User: An isoleucine on a target helix meets both of my binder's contact helices. The target is a replication initiator A N-terminal domain-containing protein from Eubacteriales: MFTFFRLPKCLVNNVYFAELSADAKLLYAFFLDRVSLSIKNGWIDDKGRVFIYYSVKRVCKDLNCGTQKACKLLDELEKAGVLERKRQGPGKPNKLYLKKVF

The starting 75-residue minibinder is: SLYKTIRKALKIPNAVYAFMIIAEMMKDTPSGRRFKRIVDKYQREYEEAKKKGSKEAEKIYRKMKEAIREWLKEQ

Expert: That is target I39. No binder here has been made or assayed; structures and outcomes alike are computed. Each design is compared with the incumbent, the best so far.

User: Binder K8, in helix 1, hydrogen-bonds to target G42's backbone, and Y17, in helix 2, grazes target F102. Say we introduce K8E and Y17F. Gain, loss, or no real change?

Expert: A predicted loss, with no reliable placement on the target. Glutamate cannot donate lysine's hydrogen bond, which may contribute.

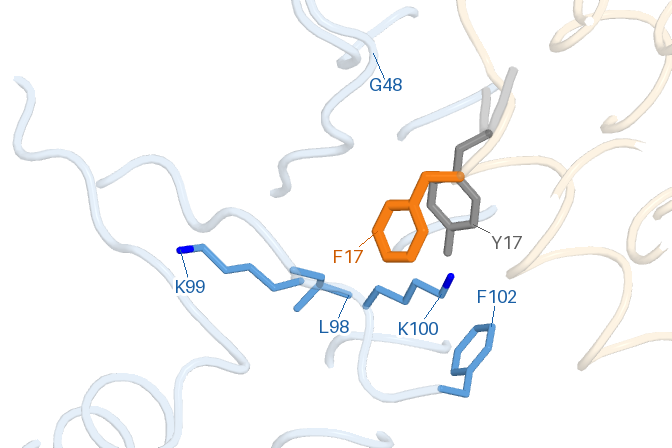
Y17F near target K100 and F102, with the old side chain gray, the new one orange and target residues blue. Here and below, any dashes link polar atoms that lie close in one sampled model; the text follows the consensus of the predictions, so the two can differ.

User: Can K8I with A18W be regarded as beneficial? Binder A18, in helix 2, rests against target I44.

Expert: No, it is predicted to be very detrimental, and the pose becomes uncertain. Isoleucine cannot donate to target G42, and tryptophan may not fit.

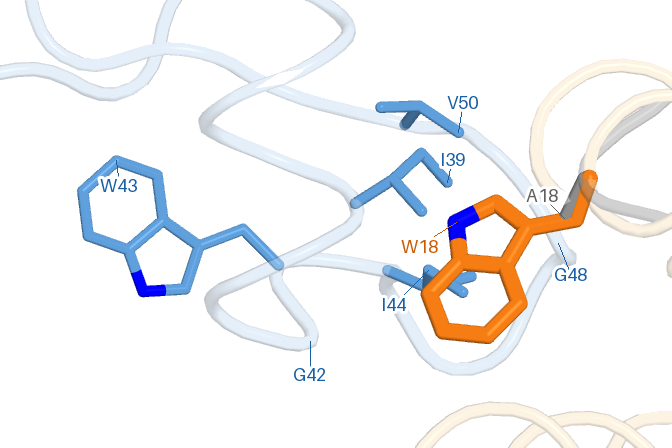
A18W laid onto the earlier pose, near target I44 and G48.

User: In helix 2, I21 contacts target V35, I39 and V50, and M25 contacts target S36, I39 and K40. With I21M and M25Y, would the binder hold more firmly?

Expert: Yes, far more firmly in the prediction, making this the incumbent. M21 keeps target V35 and V50. Y25 lies against target R6, V35, S36 and I39 and hydrogen-bonds to L32's backbone. Binder Y17 gains a bond to target K100's backbone, and binder E24's backbone gains one to target R6. Tyrosine's broad ring and hydroxyl plausibly suit this partly polar patch, though neither change is isolated.

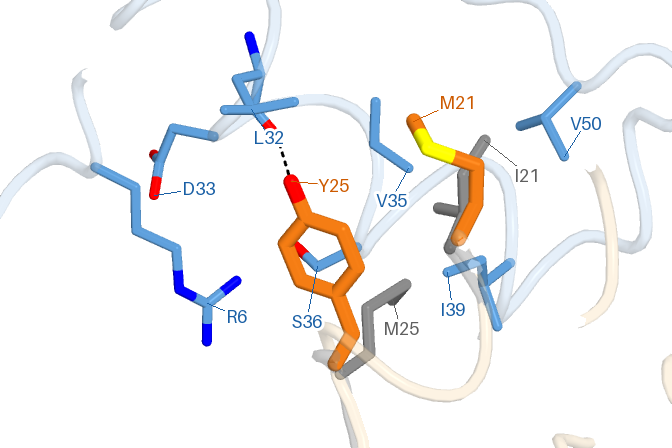
M25Y and I21M near target R6, L32, V35 and V50, with the old binder laid onto the new pose.

User: Helix 1's T5 touches target I39 and G42, bonding to I39's backbone, while loop residue I12 touches target I44 and G48. If the incumbent acquires T5Q and I12Y, which way does binding move?

Expert: Sharply downward, most likely, with no dependable pose. Both replacements are larger and may crowd the target's loop.

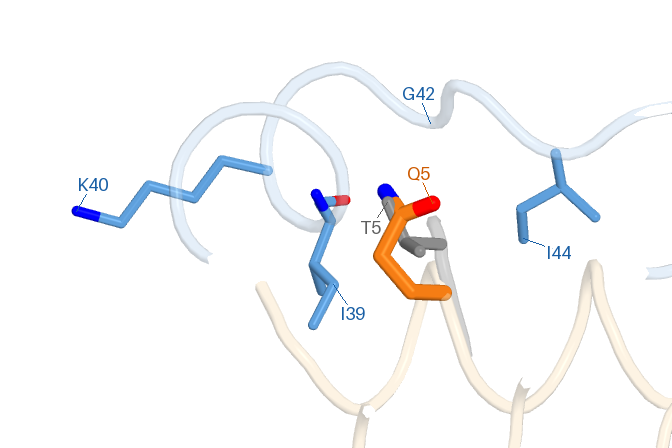
T5Q beside target I39, G42 and I44.

User: Binder Y17 bonds to the backbone of target L98 and K100, and Y25 to that of L32. What is the expected affinity change for Y17M with Y25R?

Expert: A large decrease, and the placement is unresolved. Both hydroxyls go, and the new arginine could repel target R6.

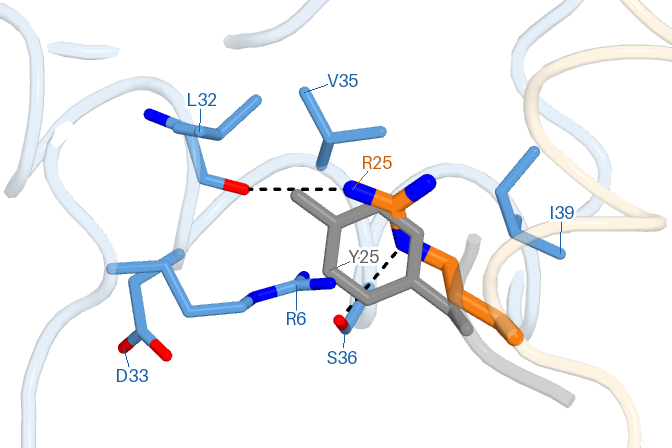
Y25R near target R6, L32 and S36.

User: In helix 2, I22 leans on target I39, and E24's backbone bonds to target R6. Say we make I22L and E24P. Gain, loss, or neither?

Expert: A heavy predicted loss, without a trustworthy pose. Proline probably distorts the helix just before binder Y25, so leucine's own effect is unknown.

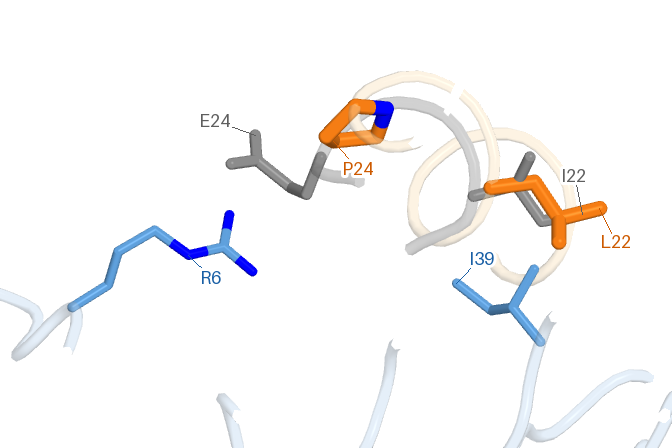
I22L and E24P with target R6 and I39.

User: Binder T5 bonds to target I39's backbone, and Y25 spans target R6 to I39. Would T5V with Y25I count as beneficial?

Expert: No, the prediction is strongly detrimental, with no settled arrangement. Valine keeps threonine's shape without its hydroxyl, and isoleucine lacks tyrosine's reach and hydroxyl. The lost hydrogen bonds may matter.

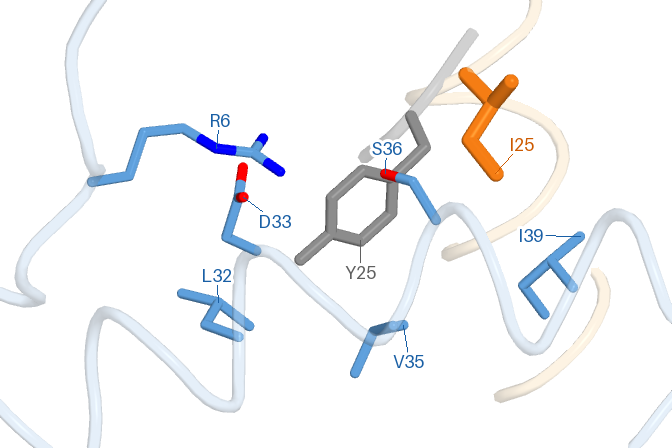
Y25I near target L32, V35 and I39.

User: Binder I12 sits against target I44 and G48, and Y17 bonds to target L98 and K100. Had the binder carried I12L and Y17F, would it grip more firmly?

Expert: No, much less firmly, as modelled. L12 meets target D46 instead, and F17 touches target K99 and K100 without those bonds. Trading a hydrophobic partner for an aspartate may be costly.

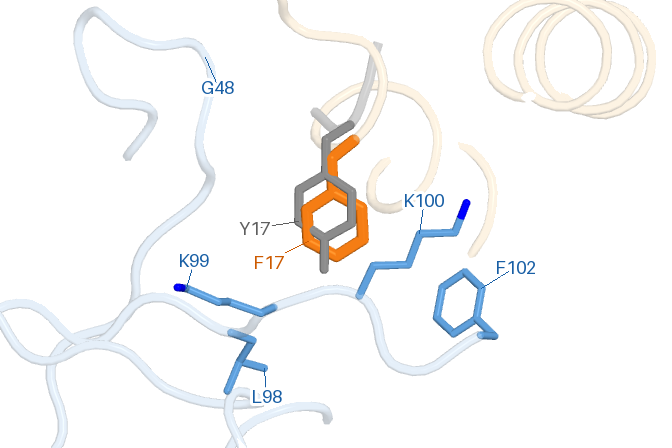
Y17F beside target L98, K99 and K100.

User: Suppose the incumbent acquires Y17A and E24D, changing the residues bonded to target L98 and K100, and to R6. Which direction does binding move?

Expert: Strongly upward, most likely, and this becomes the incumbent. A17 only brushes target G48, and D24 skims target R6, K100 and F102. These contacts do not explain the gain, but Y17's bonds are evidently dispensable in this pairing.

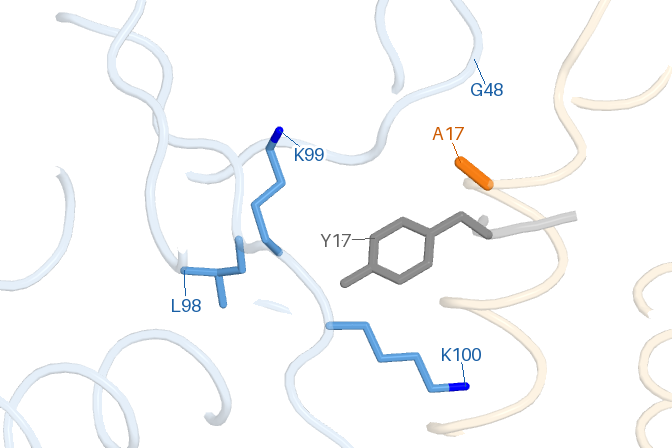
Y17A near target G48, L98 and K100.

User: Binder N14, in the loop, grazes target K47 and G48, while I22 contacts target I39. What affinity change is expected from N14T with I22Y?

Expert: A steep decrease, with no credible pose. Tyrosine may be too bulky against target I39.

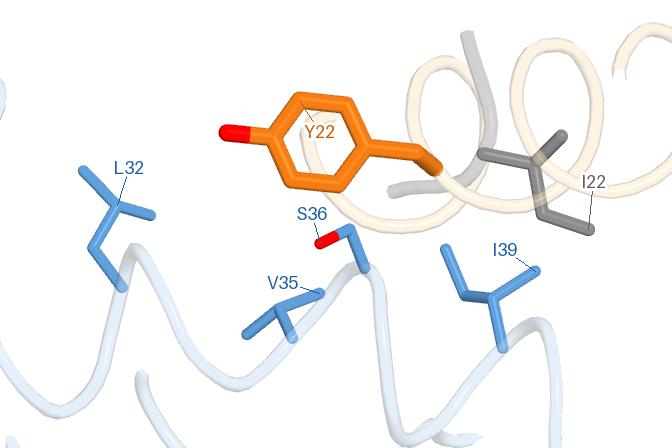
I22Y near target V35, S36 and I39.

User: Say we put in K8Q and N14H, where the old residues bond to target G42 and skim target K47 and G48, respectively. Gain, loss, or no difference?

Expert: A predicted loss. Q8 keeps the bond and also rests on target G42, while H14 stays marginal. The contacts offer no explanation, though losing positive charge near the target's acidic loop might matter.

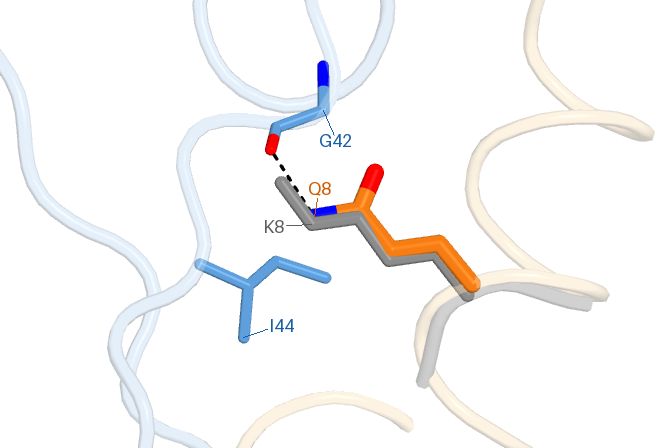
K8Q beside target G42 and I44.

User: Binder M21 contacts target V35 and V50, and D24 lightly touches target R6, K100 and F102. Is M21L with D24E beneficial?

Expert: No, it is computed to be detrimental. L21 retains both valines and E24 settles against target F102. Subtler differences in fit may be responsible.

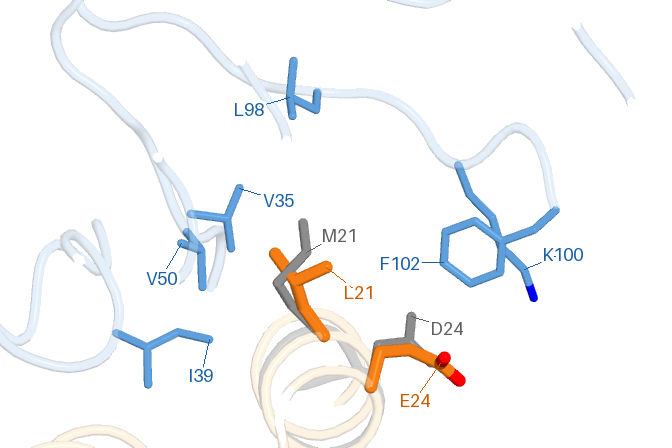
M21L and D24E near target V35, V50 and F102.

User: With K8A and N14G replacing the bond donor to target G42 and the light contact with target K47 and G48, would the binder hold tighter?

Expert: No, it is predicted to hold far more weakly. A8 has no lasting target contact, and G14 just grazes target K47. The missing bond and a floppier binder loop could both contribute.

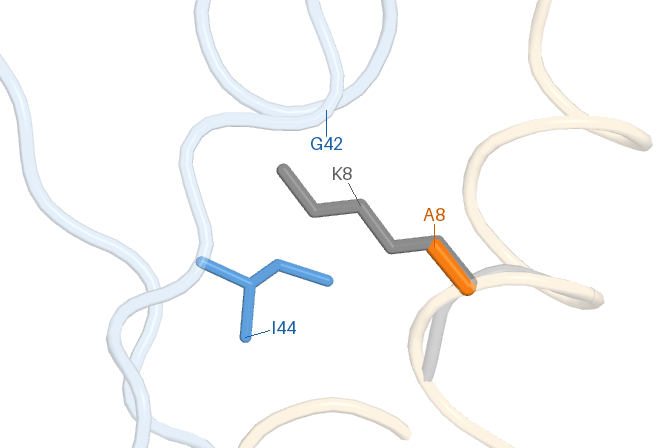
K8A near target G42 and I44.

User: Binder K8 bonds to target G42, while A18 touches target I44 and bonds backbone to backbone with G48. Where would K8I with A18V take binding?

Expert: Far downward, most likely, and the pose is unreliable. Even valine may obstruct that close backbone approach, but K8I accompanies it, as it does tryptophan, so the blame cannot be divided.

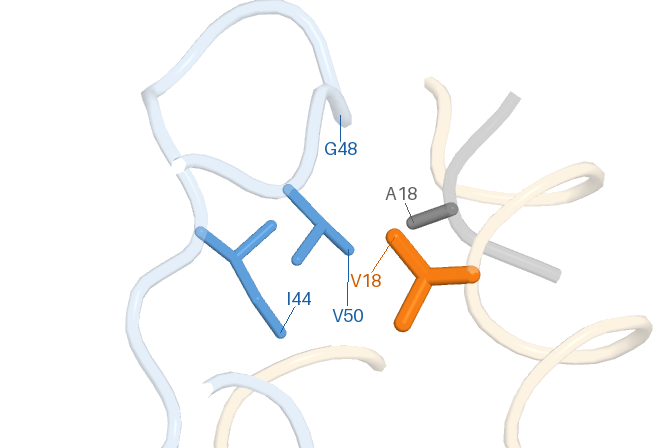
A18V near target I44, G48 and V50.

User: Binder I12 lies on target I44 and G48, and D24 is at the fringe by target R6, K100 and F102. What affinity change is expected for I12N with D24Q?

Expert: A decrease. N12 bonds to target D45's backbone, Q24 brushes target R6 and F102, and binder T5 loses target I44. The new bond probably cannot replace the hydrophobic cover on I44, and lost negative charge may also count.

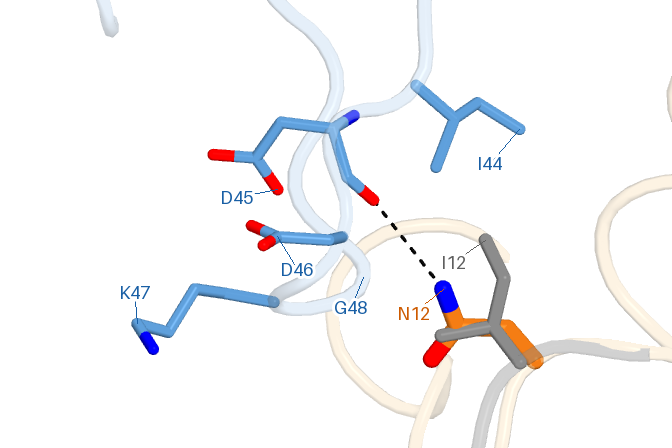
I12N beside target I44, D45 and G48.

User: Binder A18 sits close to target I44 and G48, and I22 to target I39. Say we introduce A18Y and I22S. Gain, loss, or no real change?

Expert: A large predicted loss, with no convincing placement. Tyrosine likely crowds the target's loop, while serine offers target I39 little hydrophobic surface.

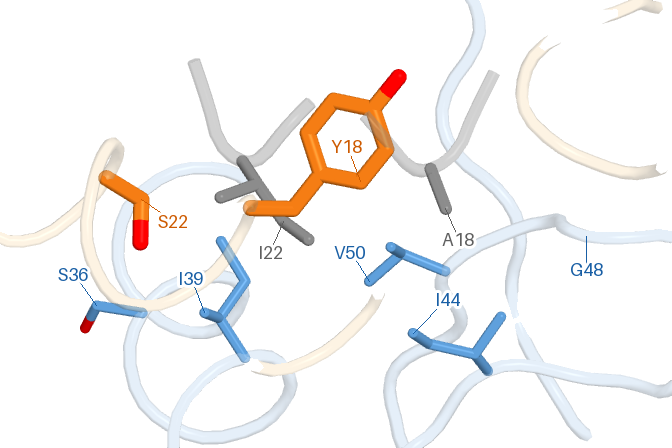
A18Y and I22S laid onto the earlier pose, near target I39, I44 and G48.

User: Which design comes out best, and what does this target want?

Expert: The incumbent with Y17A, I21M, E24D and M25Y has a confidently predicted interface and far better expected binding than the start: SLYKTIRKALKIPNAVAAFMMIADYMKDTPSGRRFKRIVDKYQREYEEAKKKGSKEAEKIYRKMKEAIREWLKEQ

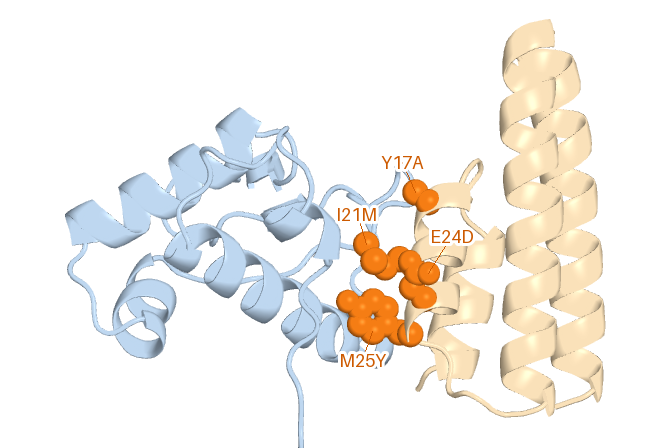
The final complex, target pale blue and binder pale orange, with side chains that differ from the start as orange spheres.

The predictions favor hydrophobic cover of target V35, I39, I44 and V50, edged by hydrogen bonds to the target's backbone. In the binder, that means isoleucine at 12 and 22, flexible methionine at 21, and small alanine at 18, where the backbones meet. Among polar groups, they favor threonine at 5 for target I39 and G42, lysine at 8 for G42, and tyrosine at 25, which finally bonds to both target L32 and R6. Alanine at 17 with aspartate at 24 is preferred despite making little contact.

Because changes come in pairs, single-position preferences remain inferences. The predictions argue against bulk at binder positions 18 and 22, proline in helix 2, polar replacements at 12 and 22, and giving up the hydrogen-bond donors at 5, 8 and 25.